Q: The target is a lipocalin-like domain-containing protein from unclassified Bacteroides.

Target sequence: MKKIFFILFITALISCGKMPINGNLDGRWQLMTIDCHENGEQTYPEYTYYDVSLHLMELKRKTANNETSLFFGLKARFQHIDDSLHIQMIRCTKKSVIPFGMNDTIQHFAVETLTKKKMILNSGYARLSFRKF

Starting minibinder: SEPDEFILVLAAALEPILLMAEELGEDPREVRERLAKAKTAEELIRLFREYKRRAPRKYREVRRRYQGYEGFYFLQ

The predicted pose of the binder on its target:
Amino acid sequence: MKKIFFILFITALISCGKMPINGNLDGRWQLMTIDCHENGEQTYPEYTYYDVSLHLMELKRKTANNETSLFFGLKARFQHIDDSLHIQMIRCTKKSVIPFGMNDTIQHFAVETLTKKKMILNSGYARLSFRKF
Amino acid sequence: SEPDEFILVLAAALEPILLMAEELGEDPREVRERLAKAKTAEELIRLFREYKRRAPRKYREVRRRYQGYEGFYFLQ
């Protein structure tokens, strides 16, 4: 009797195993395409990433020269609520986020796809496609 | 603001702590859980300083790489 309850208790603790704090959203997302709604233009960013870890999102872009090791991350808060992703940039300009497919320092996305390997975000400004890096 | 300070410190501390913890042979999942428990910039700074003390050689390497990051000022 006691051994059976002890085993069930341990099994229950193991079954409460931890998911990453952000679920599928966690990790480095390479931005593959920006489909701008206003002008219908599609662009193909290079070495452009949305990094999500803990409570931090960083928008990172590498250049083609030696400065790839000098990394400027634009820092953001975010909230992933149901099928929405809300991003608030910290201390940057609207111009600085354009290469990332955002047009404002506060951007609201519908999460159209979020798997372990693919993410599609859609705002009033643009639809963004990502792959897990 | 106070929320901005937390995010700035977190951005500066996250990878450095993981690098110092790696040198100490710690499980990165456990390190991330400790980081996730931190709710304030002060808690992040205390955690960083704990790793700095335990991995002073790795800290010197990290400092050279990350000293230009805005939030790193709070970690020194």
């Amino acid at each position: 009797m006691k051994k059976i309850f002890f085993i069930l208790f341990i099994t229950a603790l193991i079954s409460c195993g931890k998911m990453p704090i952000n679920g599928n959203l966690d990790g480095r997302w390479q931005l593959m395409t920006i489909d701008c709604h206003e002008n219908g233009e599609q662009t193909y960013p290079e070495y452009t990433y949305y990094d999500v870890s803990l409570h931090l999102m960083e928008l990172k872009r590498k250049t083609a020269n030696n400065e790839t090791s000098l990394f400027f991350g634009l820092k953001a808060r975010f909230q992933h609520i149901d099928d929405s992703l809300h991003i608030q940039m910290i201390r940057c300009t609207k111009k600085s986020v354009i290469p990332f497919g955002m047009n404002d320092t506060i951007q609201h996305f519908a999460v159209e796809t979020l798997t372990k390997k693919k993410m599609i975000l859609n705002s009033g400004y643009a639809r963004l496609s990502f792959r897990k890096f | 603001s106070e929320p901005d300070e937390f995010i700035l410190v977190l951005a500066a501390a996250l990878e450095p702590i993981l690098l110092m913890a790696e040198e100490l042979g710690e499980d990165p999942r456990e390190v991330r859980e400790r980081l996730a428990k931190a709710k304030t910039a002060e808690e992040l700074i205390r955690l960083f300083r704990e790793y700095k003390r335990r991995a002073p050689r790795k800290y010197r390497e990290v400092r050279r790489r990350y000293q230009g990051y805005e939030g790193f000022y709070f970690l020194q």

All structures and effects on binding here are computed predictions, not measurements.

What happens on mutating the binder's tyrosine 69, a loop residue that grazes target Phe71, to glutamine?

A: This is predicted to boost binding, and the variant becomes the template for further mutations. Gln69 rests against target Phe72 and Lys75, so a slimmer, flexible polar side chain may fit here better than a ring.

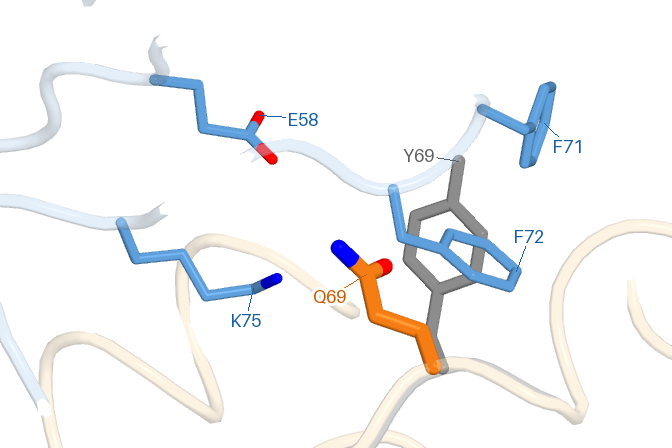
Tyrosine 69 to glutamine near target Phe71, Phe72 and Lys75, with the old side chain gray, the new one orange and target residues blue. Only one of the repeated predictions is pictured each time, with dashes for its possible hydrogen bonds; the discussion ignores those that don't recur across predictions.

Q: In helix 1, Ala11 sits against target Leu56 and Lys75, while Leu14 skims target Ser53, Leu54 and Leu56. What about alanine 11 to tryptophan with leucine 14 to phenylalanine?

A: The pair is predicted to diminish binding sharply, and no reliable pose emerges. Tryptophan may overfill the space alanine occupies, though either mutation could be responsible.

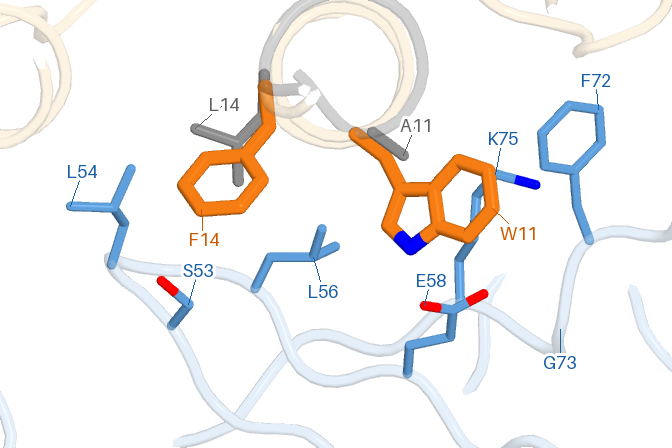
Alanine 11 to tryptophan and leucine 14 to phenylalanine, near target Leu54, Leu56 and Lys75.

Q: And isoleucine 7 to glutamate, where helix 1 meets target Arg77 and Ile90?

A: Predicted binding is greatly diminished. Glu7 keeps both neighbours and even forms a salt bridge with Arg77, but the binder shifts, parting its Leu10 from target His55 and its Leu35 from target Leu54. A charge pair apparently cannot replace hydrophobic packing here.

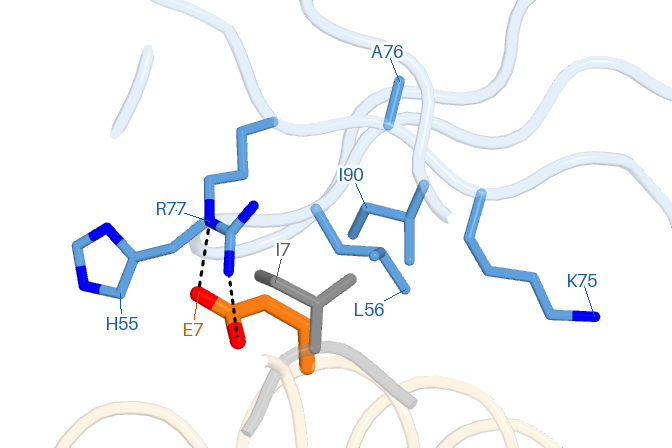
Isoleucine 7 to glutamate, near target His55, Arg77 and Ile90.

Q: Suppose we change proline 3 to lysine, aspartate 4 to glycine, alanine 11 to glutamate and glutamate 70 to methionine?

A: On the target, Pro3 brushes Arg77, Asp4 forms a salt bridge with it and touches Ile90, Ala11 meets Leu56 and Lys75, and Glu70 of helix 5 pairs with Arg91. The variant is predicted to diminish binding severely and cannot be placed with confidence. Removing both salt bridges is one plausible cause.

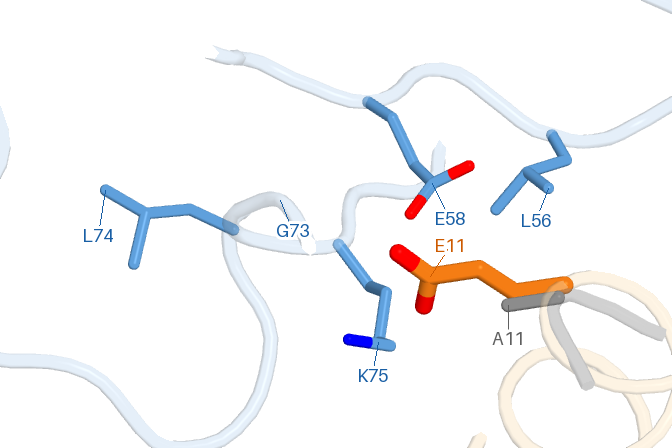
Alanine 11 to glutamate, overlaid on the template's pose near target Leu56 and Lys75.

Q: What about aspartate 4 to leucine, leucine 14 to phenylalanine, leucine 35 to isoleucine and glutamate 70 to aspartate?

A: This alters both bridging acids, the lightly engaged Leu14, and Leu35, which lies against target Leu54 from helix 2. Binding is predicted to diminish steeply. Without a dependable pose, disrupted charge pairing is only a guess at the cause.

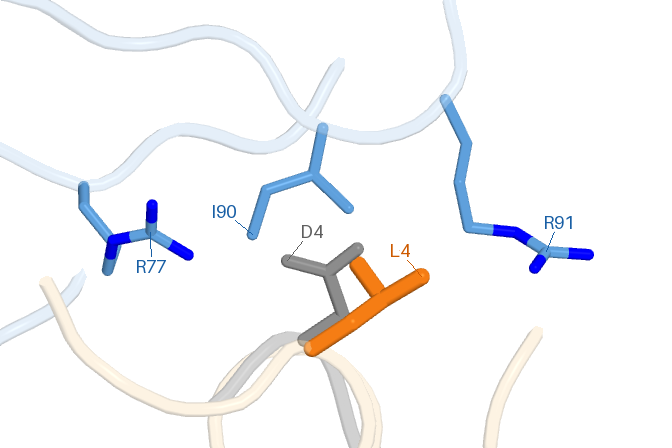
Aspartate 4 to leucine, overlaid on the template's pose near target Arg77, Ile90 and Arg91.

Q: How does leucine 35 to phenylalanine fare alone, at that contact with target Leu54?

A: It is predicted to diminish binding greatly, leaving no convincing pose. Both side chains are hydrophobic, so the ring's bulk or rigidity is the likely problem.

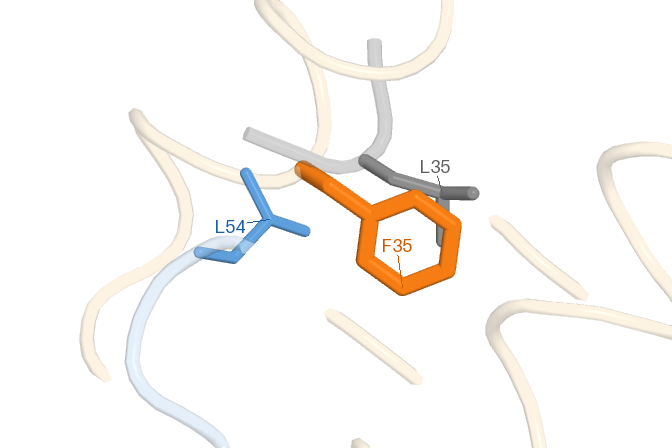
Leucine 35 to phenylalanine, beside target Leu54.

Q: Leu8 in helix 1 has only glancing contact with target Lys75, Ile90 and Arg91. What does leucine 8 to tryptophan do?

A: It diminishes predicted binding. Trp8 packs more fully against all three, so the contacts don't explain the loss.

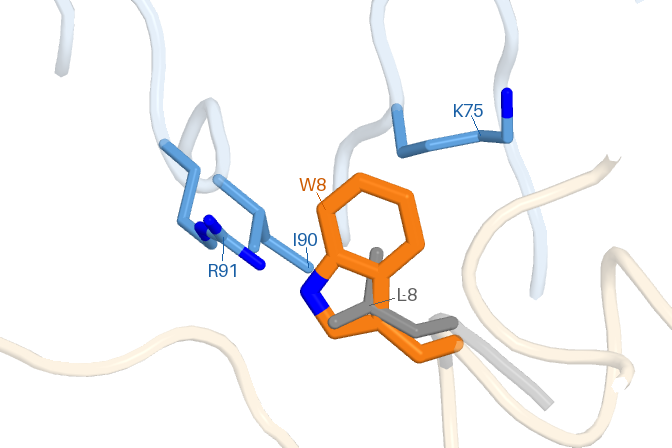
Leucine 8 to tryptophan, near target Lys75, Ile90 and Arg91.

Q: What of leucine 35 to threonine, alanine 36 to leucine, glycine 68 to tryptophan and glutamine 69 to methionine?

A: In helix 2, Leu35 meets target Leu54, and Ala36 grazes target Leu54 and His55. In the loop, Gly68 has no stable partner and Gln69 meets target Phe72 and Lys75. The set is predicted to diminish binding heavily. The binder docks differently, with Thr35 disengaged, Leu36 on target Leu56, and Trp68 and Met69 just reaching target Arg91. Losing the packing at 35 and 69 may unseat it.

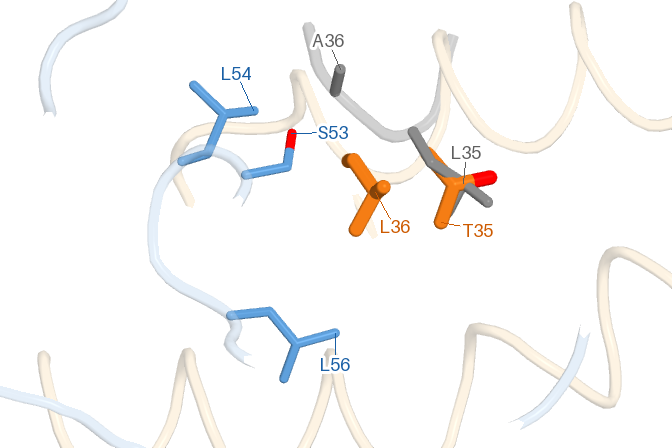
Alanine 36 to leucine and leucine 35 to threonine near target Leu54 and Leu56, with the template overlaid on the new pose.

Q: And leucine 10 to threonine, lysine 39 to isoleucine, arginine 65 to tryptophan and glutamine 69 to valine?

A: Besides Gln69, this replaces Leu10, which spans target Leu54, His55 and Leu56 from helix 1. Loop residue Lys39 brushes target His55, and Arg65 in helix 4 brushes target Phe71 and Phe72. Modelled binding is much diminished. On the target, Thr10 retains only Leu56 and Val69 only Phe72, while Ile39 and Trp65 remain marginal. Binder Leu14 gains target Leu54, but binder Arg32 loses its hydrogen bond to target Ser53. The shorter side chains at 10 and 69 may cover too little surface.

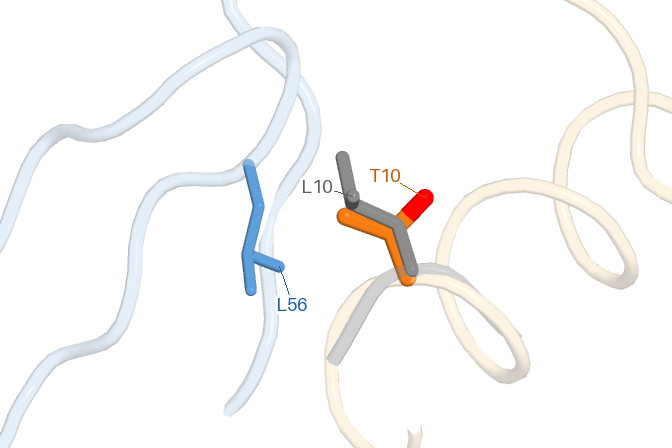
Leucine 10 to threonine beside target Leu56, with the template overlaid on the new pose.

Q: What follows from aspartate 4 to asparagine, isoleucine 7 to lysine, leucine 10 to tyrosine and glutamate 70 to asparagine?

A: The original residues supply both salt bridges and much of helix 1's packing. Replacing them is predicted to diminish binding drastically, with no trustworthy pose. Neutralizing two acids and adding a lysine probably suits the target's Arg77 and Arg91 poorly.

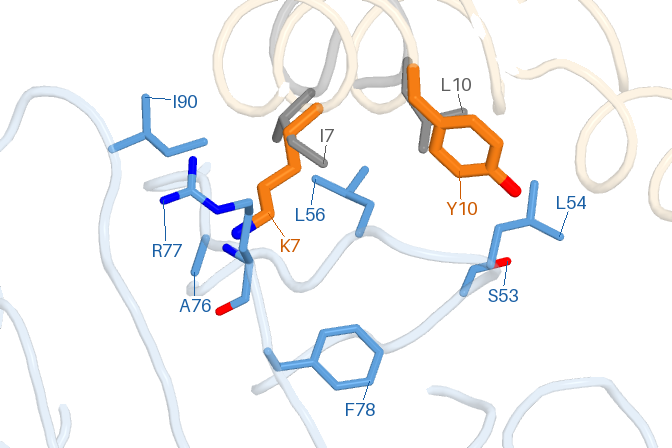
Isoleucine 7 to lysine and leucine 10 to tyrosine, overlaid on the template's pose near target Leu54, Leu56, Arg77 and Ile90.

Q: How about isoleucine 7 to glutamine, leucine 8 to arginine, leucine 10 to glutamine and arginine 65 to isoleucine?

A: Ile7 and Leu10 cover target residues including Ile90 and Leu56, while Leu8 and Arg65 make light contact. The prediction is strongly diminished binding. The pose is uncertain, but making helix 1's hydrophobic face polar is a likely contributor.

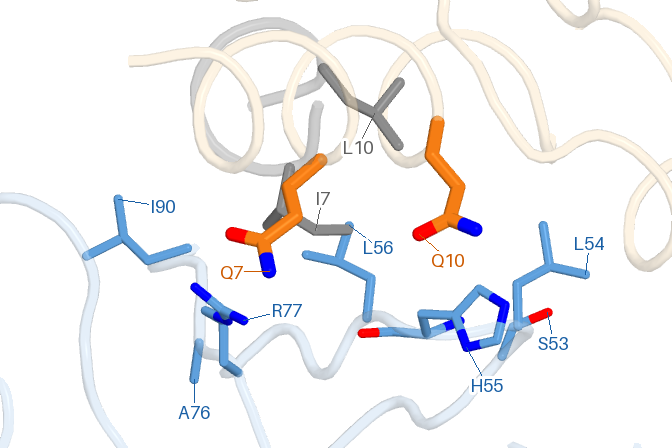
Isoleucine 7 and leucine 10 each to glutamine, near target Leu54, Leu56, Arg77 and Ile90.

Q: Consider phenylalanine 6 to glutamate, leucine 8 to phenylalanine, arginine 65 to proline and glutamate 70 to aspartate. What results?

A: Phe6 in helix 1 leans on target His55, Glu70 pairs with target Arg91, and the other two are peripheral. Together the mutations are predicted to diminish binding severely, and no clear placement results. Proline could disturb helix 4, or the shorter aspartate could fall short of Arg91.

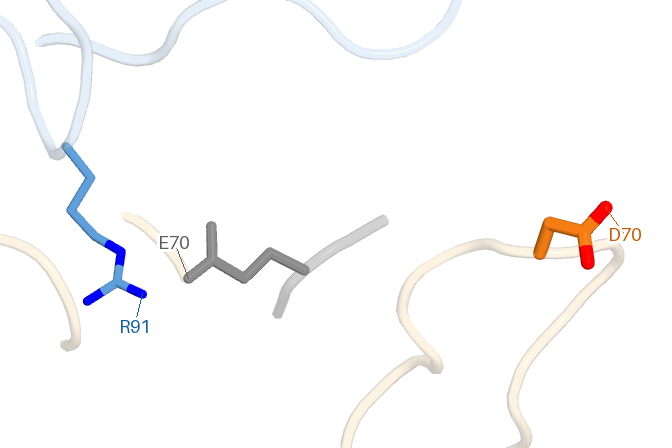
Glutamate 70 to aspartate, overlaid on the template's pose beside target Arg91.

Q: Asp4 and Ile7 both contact target Arg77 and Ile90. What about aspartate 4 to glutamate with isoleucine 7 to arginine?

A: Expected binding diminishes sharply, with no reliable pose. Arg7 may repel target Arg77, although the longer acid at 4 could also matter. Charges of either sign at 7 have fared badly, suggesting a need for hydrophobic packing.

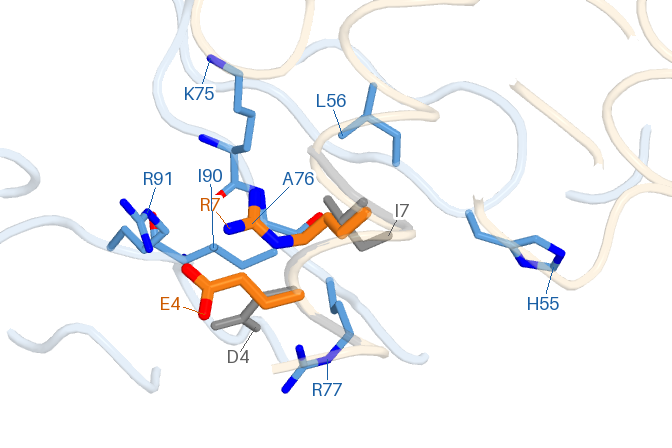
Isoleucine 7 to arginine and aspartate 4 to glutamate, near target Arg77, Ile90 and Arg91.

Q: Pro3 skims target Arg77, and Leu35 rests on target Leu54. What do proline 3 to glutamate and leucine 35 to methionine do?

A: They are predicted to boost binding, and both join Gln69 in the template. Glu3 still only skims Arg77 and Met35 keeps Leu54, while binder Leu14 and Ala36 settle against target Leu54 and Ile21, respectively. Flexible methionine may allow closer seating, and glutamate may complement the arginine, but their effects aren't separated.

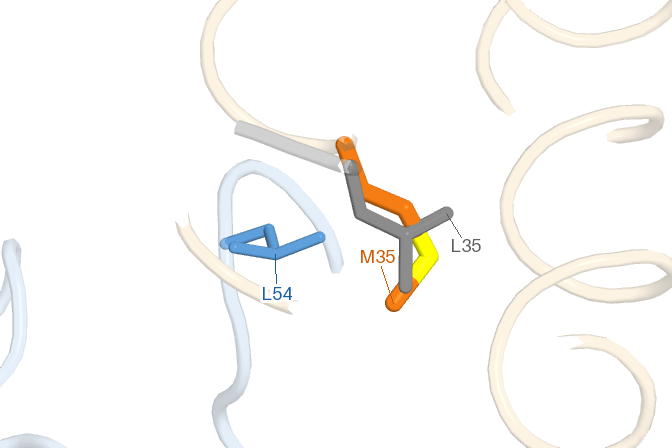
Leucine 35 to methionine, beside target Leu54.

Q: And leucine 18 to arginine, at a helix 1 position without consistent target contact?

A: Predicted binding is essentially unchanged, so the template keeps leucine. Arg18 finds no partner either, which may explain the tolerance, though binder Ala36 loses target Ile21.

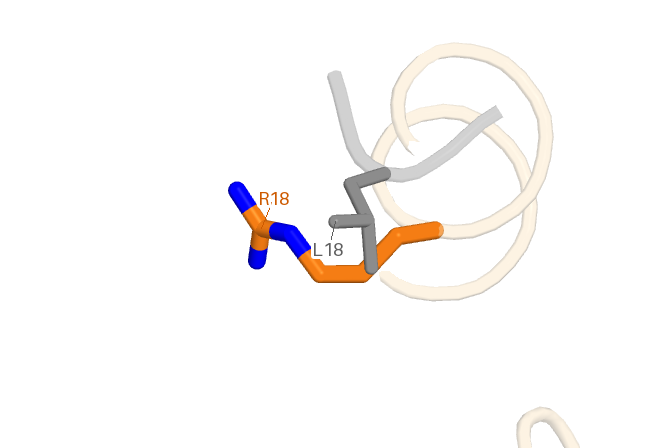
Leucine 18 to arginine, with no target residue close enough to draw.

Q: What about glutamate 33 to arginine, methionine 35 to isoleucine, alanine 41 to proline and glutamine 69 to arginine?

A: Glu33 in helix 2 and Ala41 in helix 3 lack lasting target contacts. Met35 meets target Leu54, and Gln69 target Phe72 and Lys75. The variant is predicted to diminish binding. Ile35 keeps Leu54, and Arg69 trades its packing for a salt bridge with target Glu58. Binder Leu10 loses target Leu54 and binder Ala36 loses target Ile21, so lost packing may outweigh the new bridge.

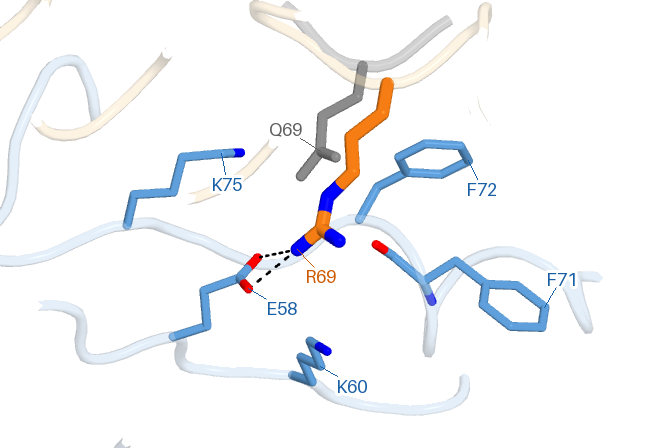
Glutamine 69 to arginine, near target Glu58, Phe72 and Lys75.

Q: And glutamate 33 to arginine, alanine 36 to glycine, tyrosine 66 to serine and glutamine 69 to proline?

A: Along with Glu33 and Gln69, this replaces Ala36, on target Ile21, and Tyr66 of helix 4, on target Phe71. Diminished binding is predicted. Arg33, Ser66 and Pro69 have no stable partners, and Gly36 only grazes target Leu54 and His55. Binder Glu3 and Ile7 gain packing with target Arg77 and His55, respectively, but binder Leu8 loses target Lys75. The smaller side chains probably give up too much contact.

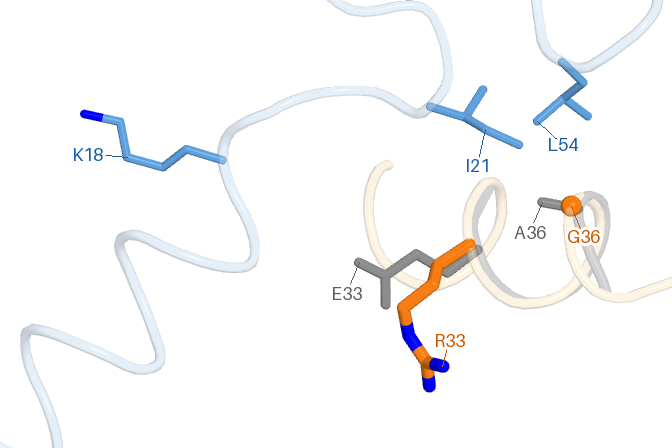
Alanine 36 to glycine and glutamate 33 to arginine, near target Lys18, Ile21 and Leu54.

Q: What happens with glutamate 22 to lysine, valine 31 to proline, arginine 32 to valine and alanine 55 to serine?

A: Of these, only Arg32 in helix 2 steadily engages the target, through a hydrogen bond to Ser53. The combination is predicted to boost binding, and all four enter the template. The binder shifts, placing Lys22 of helix 1 against target Phe6 and Phe9, and Val32 against target Met19 and Pro20. Pro31 in helix 2 and loop residue Ser55 remain unengaged.

Binder Glu3, Ile7 and Leu14 gain target Arg77, His55 and Met19, respectively, while binder Met35 and Ala36 release target Leu54 and Ile21. Broader nonpolar packing near the target's N-terminus may explain the gain, but no single mutation can be credited.

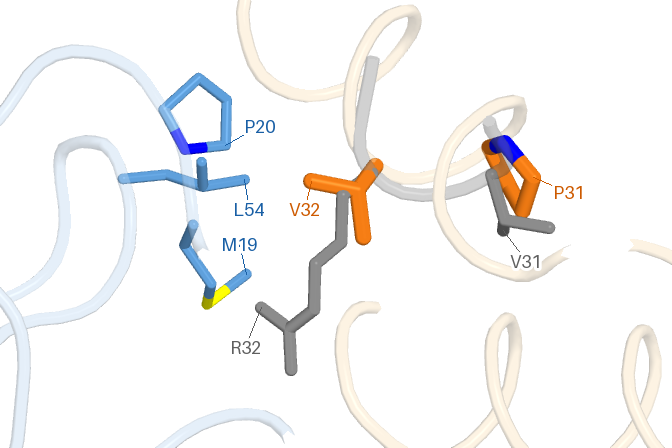
Arginine 32 to valine and valine 31 to proline near target Met19, Pro20 and Leu54, with the previous template overlaid on the new pose.

Q: Which design comes out best overall?

A: That variant, whose predicted binding is far better than the starting design's: SEEDEFILVLAAALEPILLMAKELGEDPREPVERMAKAKTAEELIRLFREYKRRSPRKYREVRRRYQGQEGFYFLQ

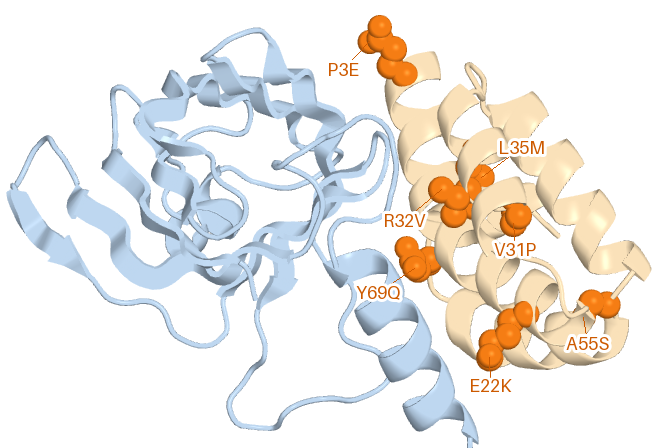
The final complex, with the target pale blue, the binder pale orange and side chains that differ from the start as orange spheres.

Q: What does this target want from a binder?

A: The predictions favor a hydrophobic face on helix 1: Ile7 against target His55, Arg77 and Ile90, Leu10 across target Leu54 to Leu56, and probably a small residue at 11. They favor acids around it, with Glu3 and Asp4 pairing with target Arg77, and Glu70 with target Arg91. Glutamine suits position 69, where it ends up touching target Phe72 and hydrogen bonding to target Lys75. Leu14, Leu18, Lys22 and Val32 extend the packing over the target's hydrophobic N-terminal region.

They disfavor glutamate at 7, tryptophan at 8 and phenylalanine at 35. Less directly, the combined variants argue against making helix 1's face polar or altering the acids at 4 and 70. A new salt bridge is a poor predicted trade when existing packing is lost.